Nanobody design against a Bacillaceae nuclease-domain protein

The target is a Phage-Barnase-EndoU-ColicinE5/D-RelE like nuclease 3 domain-containing protein from Bacillaceae.

Target sequence: MENKYGENEYIFTTTDPIGREIRLKSSTFYKHITGGDHERTEFIGEEETIKKVIEDPKYILPDDPFDSSNTRERYIDLIDLRSFNTLKVLVVIVDHGTNDYGDIVTIMAKSRLNQESIKGGAVYVRTNKTRS

Starting nanobody, numbered sequentially: QVKLEESGGGLVQAGRSLRLSCAASEHLDSFPLLGWFRQAPGKERESVAVISSVLDSTSYADSVKGRFTISRDNAKKTLYLQMNSLKPEDTAVYYCAAREIRAYGYDSWGQGTQVTVSS

Computed backbone of the complex, before any changes:
Amino acid sequence: MENKYGENEYIFTTTDPIGREIRLKSSTFYKHITGGDHERTEFIGEEETIKKVIEDPKYILPDDPFDSSNTRERYIDLIDLRSFNTLKVLVVIVDHGTNDYGDIVTIMAKSRLNQESIKGGAVYVRTNKTRS
Amino acid sequence: QVKLEESGGGLVQAGRSLRLSCAASEHLDSFPLLGWFRQAPGKERESVAVISSVLDSTSYADSVKGRFTISRDNAKKTLYLQMNSLKPEDTAVYYCAAREIRAYGYDSWGQGTQVTVSS
């Protein structure tokens, strides 16, 4: 069975590279993202992939850098999605409306990351620096 | 908590320039995002310019592109807004703001400095 969670249960809670707790509610994933609202069925079975993008994103960007009260951020990485049989730019949108937890609100896959999409700046960038 | 203090506002004729400064009580690299915002009478506060410390990049509102430049001096813990070719429409209270790494949105604000541009 694809959905083994109660509607208000969390599929996962994990930690981003800044140390913030980010979670994915069952109803968000099954009803909103993969279900009738957006019908993004390509993410069925990709819960662990989504979790990894939260834990180790290439970028965390403000969703709207010009809205000073905006609590949404985009977690972005290049990910191999099974349903596309190729690499995609996975964008996970997280709402940090409370101080305790960020809630994943939607997910999309893009063929590339537009350089203009990072113009408002980043909160976090993964570095390739080698440790000694 | 970080303290931010703007200075450099005043009355200036259209077409002239001003430079605003924002002194911070902490190193600017502690803040992944730093910005200037403004609020004119009867209007909502709007973003003017943003620096991302993480990306070493800047971004501007369309209404100020090509006229305003945001910059910083890490040694002086100071954020700047160079405002050239000022117009009466630029009249507003200007605020600097910072976002701490664990915050959501801009969580630290200066008191504001008035800029008035006369025609």

All structures and effects on binding described here are computer predictions, not laboratory measurements.

What does Leu33→Arg/Ser57→Thr/Ser59→Asp/Arg99→Lys do to the starting nanobody? Leu33 in CDR1 rests on the target's Gly121, Ser57 and Ser59 in CDR2 graze its Lys119, and Arg99 in CDR3 forms a salt bridge with its Glu73. The round is predicted to impair binding and yields no reliable pose. Arginine may be too long and polar to replace Leu33, but any of the changes could be responsible.

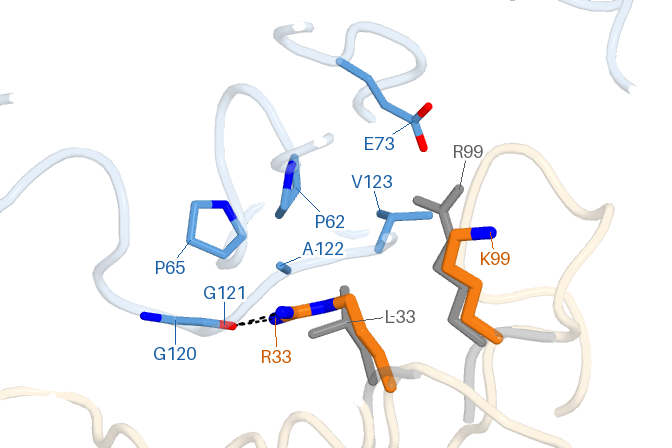
Leu33→Arg/Arg99→Lys near the target's Glu73 and Gly121, with old side chains gray, new ones orange and target residues blue. In every panel, a dashed line is a polar contact in that particular model; a bond that most other predictions lack is treated as absent in the text.

How does Arg102→Gly/Tyr104→Pro/Gly105→Ile in CDR3 fare? Arg102 hydrogen-bonds to the backbone of the target's Ile18, Tyr104 lies against its Arg20, Thr71 and His96, hydrogen-bonding to the last, and Gly105 skims its Ser68 and Asn70. Predicted affinity rises, making this the running best. Gly102 forms a backbone hydrogen bond with the target's Arg20, Pro104 sits against its Thr71 and His96, and Ile105 covers its Ser69 and Thr71. Flexible glycine and rigid proline may together shape the loop to fit, while isoleucine adds packing surface.

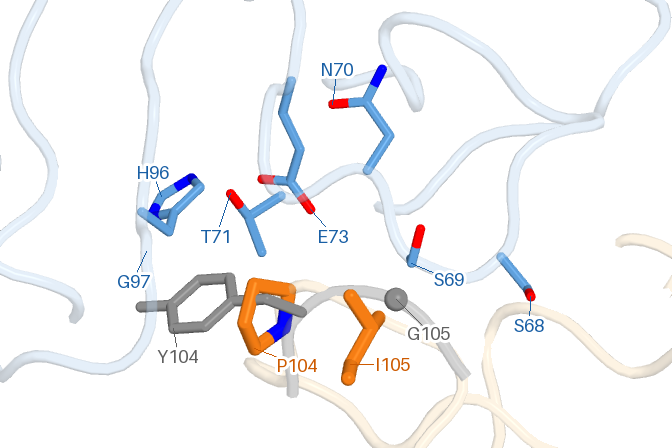
Tyr104→Pro/Gly105→Ile beside the target's Ser69, Thr71 and His96.

What follows from Leu33→Ile/Ile101→Asn? Leu33 now contacts the target's Pro62 and Gly121, while Ile101 in CDR3 only brushes its Ile18. Predicted affinity is essentially unchanged, and the running best stays. Ile33 keeps leucine's partners and adds the target's Ala122, and Asn101 remains marginal. Position 33 seems to accept a similar hydrophobic side chain, unless the two changes cancel.

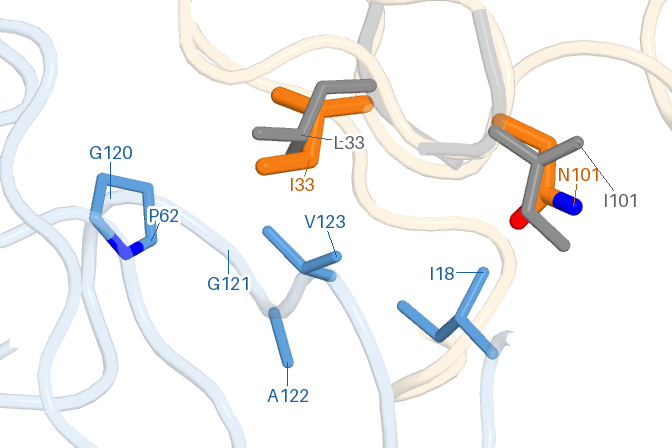
Leu33→Ile/Ile101→Asn with the target's Ile18, Pro62 and Gly121.

What is the effect of Leu33→Met/Ser52→Val/Ser59→Glu? Leu33 meets the target's Pro62 and Gly121. Ser52 in CDR2 lies on that same glycine and hydrogen-bonds to the backbone of the target's Ala122, while Ser59 bonds to that of its Lys119. The variant is far inferior by the score, with no dependable pose, and is dropped. Valine lacks serine's hydroxyl and could crowd the target's backbone, though it is not tested alone.

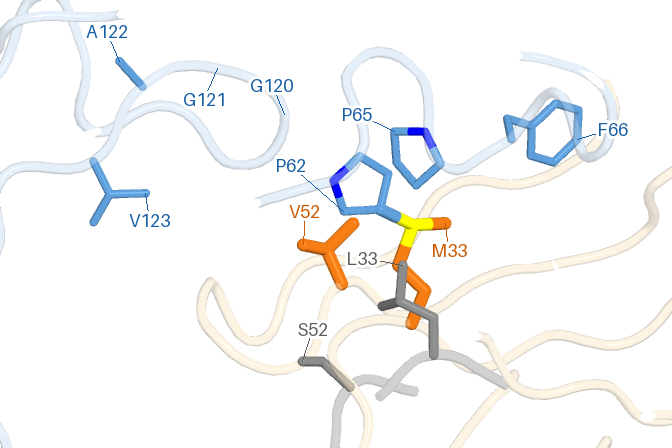
Leu33→Met/Ser52→Val near the target's Pro62, Gly121 and Ala122.

Where does Ile101→Leu/Pro104→Gly lead? Ile101 hardly reaches the target's Ile18, and Pro104 rests on its Thr71 and His96. The pair is predicted to destabilize the complex and is not kept. Leu101 settles against the target's Ile18, but Gly104 only skims the surface that proline covered. Losing the ring's packing and stiffness probably costs more than leucine adds.

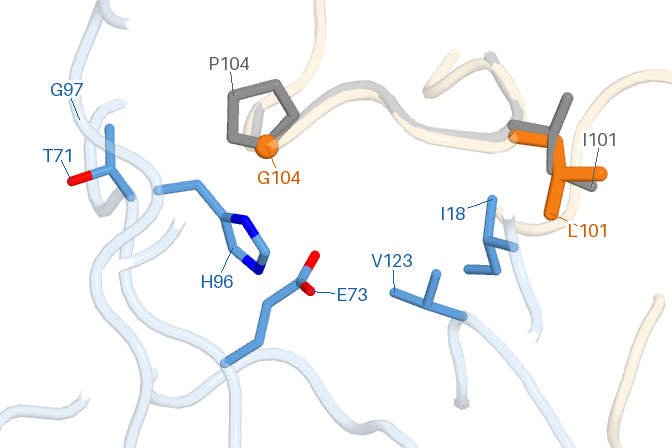
Ile101→Leu/Pro104→Gly with the target's Ile18, Thr71 and His96.

How does Ser53→Thr/Ile101→Asn compare? Ser53 in CDR2 has no lasting target contact, and Ile101 grazes the target's Ile18. The variant is predicted to improve binding and becomes the running best. Thr53 still has no steady partner, and Asn101 only brushes the target's Ile18 and Val123. Elsewhere, Leu33 gains the target's Val123 and Ser59 loses its hydrogen bond. These contacts do not clearly explain the gain.

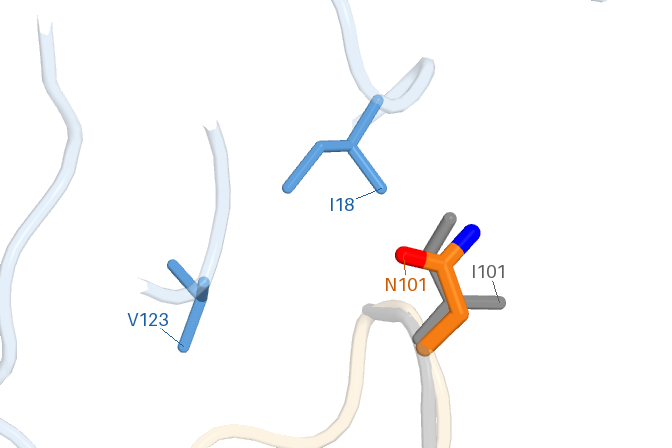
Ile101→Asn near the target's Ile18 and Val123.

What comes of Val54→Thr/Ser59→Ala/Gly102→Glu/Ala103→Thr? Val54 in CDR2 lies against the target's Ala122, Tyr124 and Val125, and Gly102 holds the backbone bond to its Arg20. Ser59 and Ala103 make only glancing contacts. Predicted affinity falls sharply, so the changes are discarded. Thr54 trades its packing for a hydrogen bond to the backbone of the target's Ala122. Ala59 meets the target's Phe66, Glu102 loses the backbone bond, and Thr103 has no steady contact. A hydroxyl probably suits the nonpolar patch at 54 poorly, and glutamate may distort CDR3.

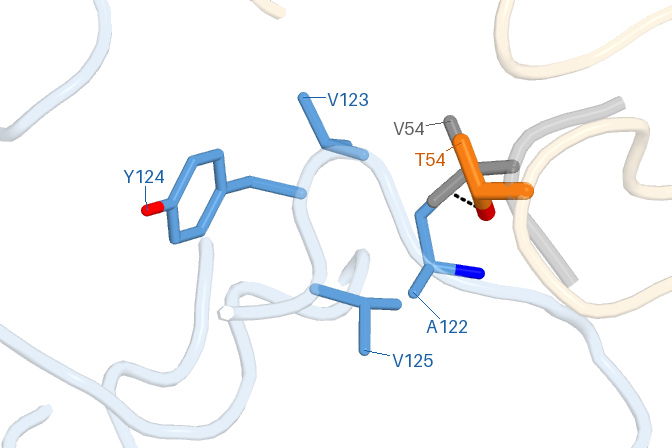
Val54→Thr against the target's Ala122, Tyr124 and Val125.

What happens with Asn101→Ile/Gly102→Arg/Pro104→Tyr/Ile105→Gly, which restores the starting CDR3? Asn101 grazes the target's Ile18 and Val123, Gly102 bonds to its Arg20, and Pro104 and Ile105 cover its Ser69, Thr71 and His96. This is predicted to destabilize the complex greatly and is set aside. Ile101 and Arg102 engage the target's Ile18 and Tyr104 meets its Arg20 and His96, but Gly105 offers almost nothing. Leu33 also loses the target's Pro62 and Val123, suggesting that CDR3 influences how CDR1 sits.

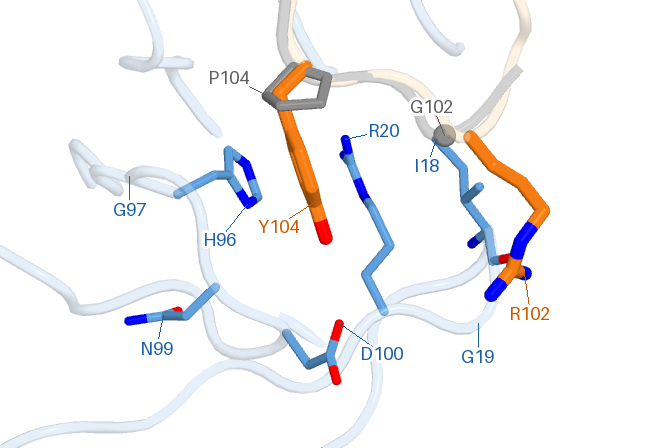
Gly102→Arg/Pro104→Tyr with the target's Ile18, Arg20 and His96.

How does Glu100→Thr/Gly102→Thr/Pro104→Tyr/Ile105→Gly turn out? Glu100 has no steady partner, Gly102 bonds to the target's Arg20, Pro104 meets its Thr71 and His96, and Ile105 its Ser69 and Thr71. By the score, the variant is far inferior, and the running best stands. Thr102 and Tyr104 only graze the target, while Thr100 and Gly105 hold no lasting contact. The glycine, proline and isoleucine again appear to matter as a set.

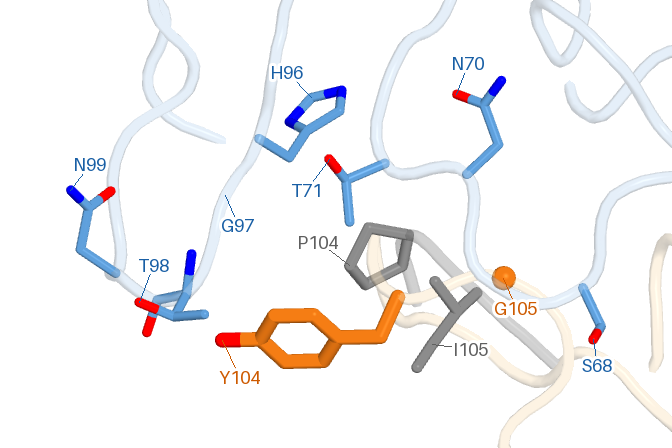
Pro104→Tyr/Ile105→Gly near the target's Asn70, Thr71 and His96.

What does Leu55→Ser/Arg99→Ser/Gly102→Ile bring? Leu55 in CDR2 nestles among the target's Ile118, Gly121, Ala122 and Val125. Arg99 pairs with the target's Glu73 while lying near its like-charged Arg20, to which Gly102 bonds. The round is predicted to impair binding severely, gives no trustworthy pose and is dropped. Serine is probably too small and polar for the patch at 55, and at 99 it cannot form a salt bridge, though the effects cannot be separated.

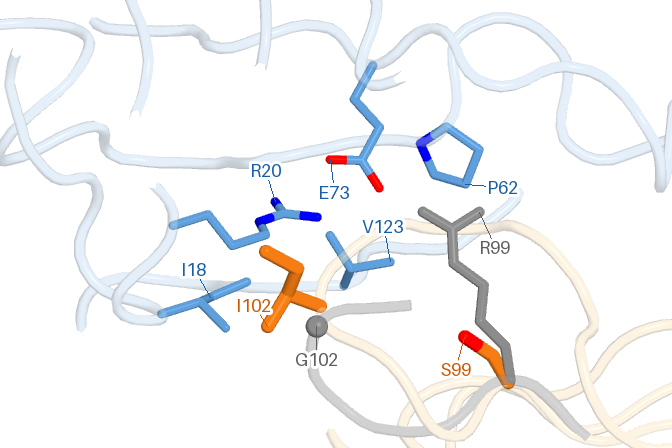
Arg99→Ser/Gly102→Ile laid onto the earlier design's pose, near the target's Arg20 and Glu73.

What results from Asp29→Ser/Leu55→Ile/Ser59→Asp/Glu100→Gly? Asp29 in CDR1 and Glu100 lack steady contacts, Leu55 meets the target's Ile118, Gly121, Ala122 and Val125, and Ser59 skims its Phe66, Lys119 and Gly120. The changes are predicted to stabilize the complex and are carried forward. Ile55 keeps leucine's partners except Ile118, and Ser29 and Gly100 remain unengaged. Asp59 presses against the residues that serine skimmed and forms a salt bridge with the target's Lys119, whose backbone now also bonds to the nanobody's Ser57. The charge pairing plausibly helps, but Asp59 also featured in the opening round's loss, so its value may depend on the accompanying changes.

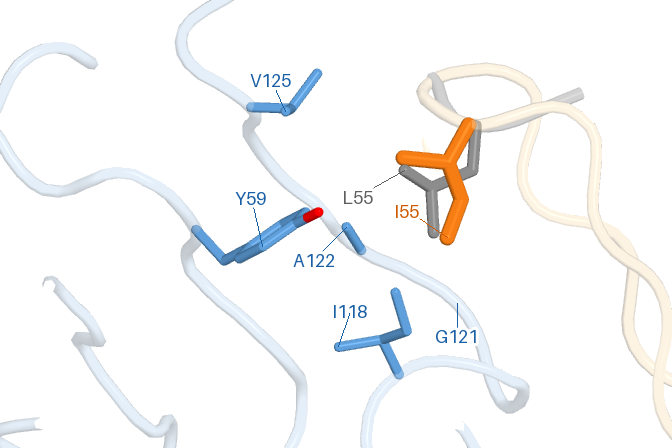
Leu55→Ile among the target's Ile118, Gly121, Ala122 and Val125.

What is the outcome of Arg99→Asp/Gly102→Asp/Tyr106→Leu in CDR3? Arg99 pairs with the target's Glu73, Gly102 bonds to its Arg20, and Tyr106 leans on its Ser68. Predicted affinity falls steeply, no reliable pose emerges, and the running best is retained. Asp99 would put a negative charge near the target's Glu73, likely turning attraction into repulsion, and the other changes may add to the loss.

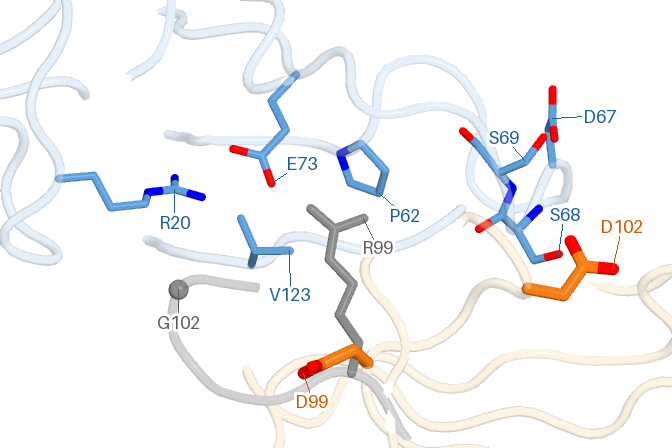
Arg99→Asp/Gly102→Asp laid onto the earlier design's pose, near the target's Arg20 and Glu73.

How does Ser52→Gln/Ile55→Thr perform? Ser52 rests on the target's Gly121 and bonds to its Ala122 backbone, while Ile55 covers both residues and its Val125. The pair is predicted to impair binding greatly and is left behind, with its pose uncertain. Glutamine may be too long for so close an approach, and threonine makes a hydrophobic contact more polar.

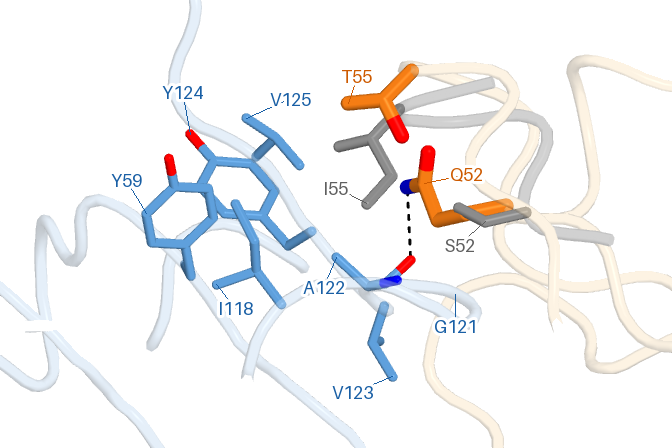
Ser52→Gln/Ile55→Thr beside the target's Gly121, Ala122 and Val125.

What does Ser52→Asp/Asp59→Ser/Pro104→Tyr/Ile105→Gly do? Ser52 bonds to the target's Ala122 backbone, Asp59 pairs with its Lys119, and Pro104 and Ile105 cover its Ser69, Thr71 and His96. The variant is predicted to destabilize the complex strongly and is not adopted. No convincing pose is found. Giving up both the salt bridge and the CDR3 packing likely hurts, as may placing a charge at 52 against the target's backbone.

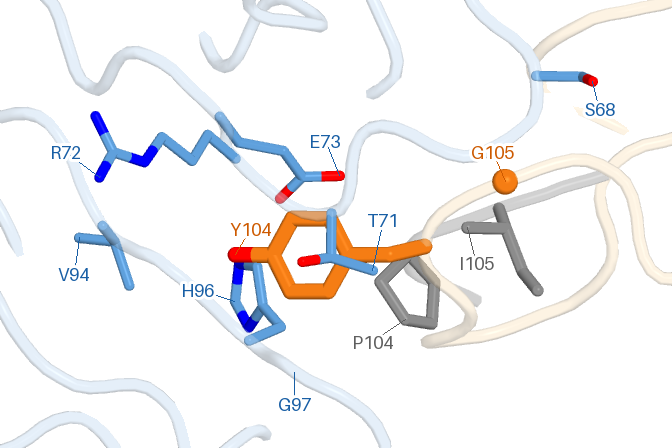
Pro104→Tyr/Ile105→Gly laid onto the earlier design's pose, near the target's Thr71 and His96.

How does Pro32→Gly/Ile55→Ser/Ser57→Phe/Tyr106→Gly fare? Pro32 in CDR1 touches the target's Val123, Ile55 its Gly121, Ala122 and Val125, and Tyr106 its Ser68, while Ser57 bonds to its Lys119 backbone. The result is far inferior by the score, lacks a dependable pose and is discarded. The smaller side chains probably strip packing from every CDR, and phenylalanine has no hydroxyl to offer.

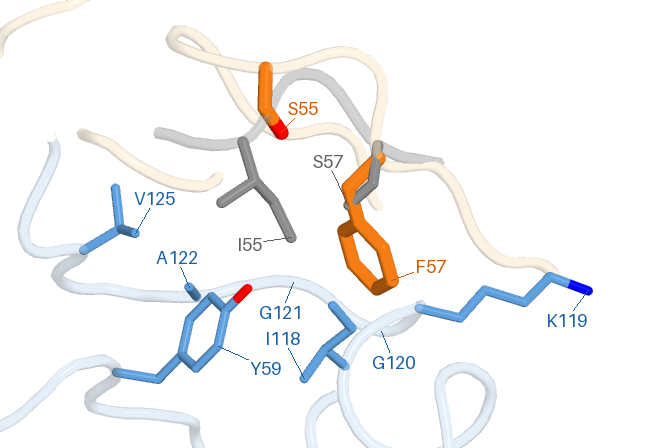
Ile55→Ser/Ser57→Phe laid onto the earlier design's pose, near the target's Lys119, Ala122 and Val125.

What follows from Ser52→Ala/Val54→Phe/Asn101→Asp/Ile105→Leu? Ser52 bonds to the target's Ala122 backbone, Val54 lies along its Ala122 to Val125, Asn101 brushes its Ile18, and Ile105 meets its Ser69 and Thr71. Predicted affinity falls a long way, and the running best is unchanged. With no reliable pose the cause is uncertain, but alanine removes the hydroxyl at 52 and phenylalanine may overfill valine's space.

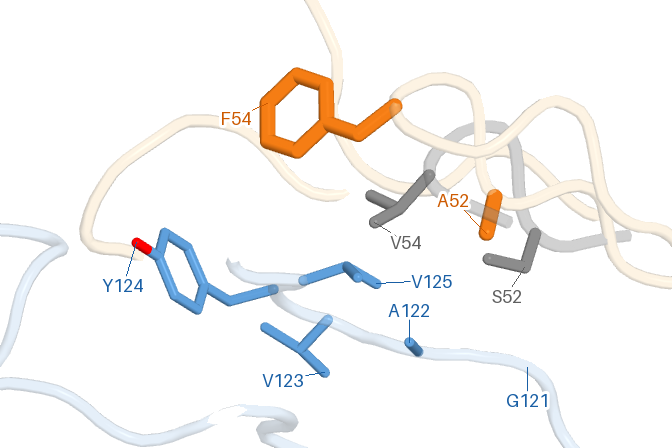
Ser52→Ala/Val54→Phe against the target's Gly121 to Val125.

The best design overall carries Asp29→Ser/Ser53→Thr/Leu55→Ile/Ser59→Asp/Glu100→Gly/Ile101→Asn/Arg102→Gly/Tyr104→Pro/Gly105→Ile. It is far superior to the start by the score, and its predicted interface is moderately confident.

Final sequence: QVKLEESGGGLVQAGRSLRLSCAASEHLSSFPLLGWFRQAPGKERESVAVISTVIDSTDYADSVKGRFTISRDNAKKTLYLQMNSLKPEDTAVYYCAARGNGAPIYDSWGQGTQVTVSS

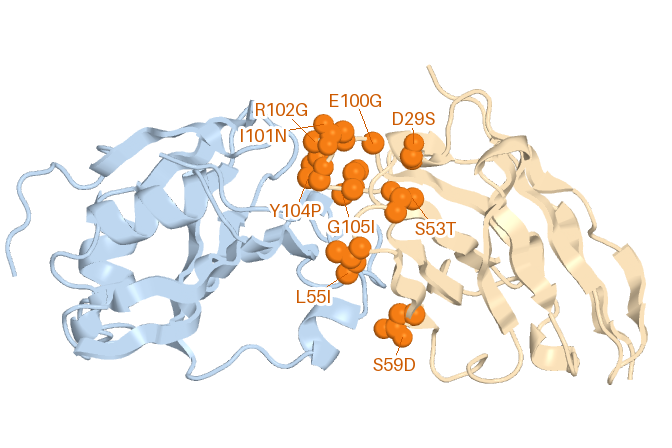
The final complex, with the target pale blue, the nanobody pale orange and side chains that differ from the start as orange spheres.

Along the target's Gly121 to Val125, the predictions favor modest hydrophobic side chains on the nanobody: proline at 32, leucine or isoleucine at 33 and 55, and valine at 54. They also favor Ser52, small and able to hydrogen-bond to the target's backbone. The target's Lys119 is matched by Ser57 and Asp59, and its Glu73 by Arg99. In CDR3, the favored set is Gly102 for the backbone bond to the target's Arg20, with Pro104 and Ile105 covering its Ser69, Thr71 and His96. Tyr106 and the framework's Phe37 and Trp109 complete the interface at the target's Ser68.

The predictions disfavor variants that replace Ser52 or Arg99, put polar residues at 54 or 55, or undo the CDR3 set. Because every round combines changes, these preferences are inferences about individual positions.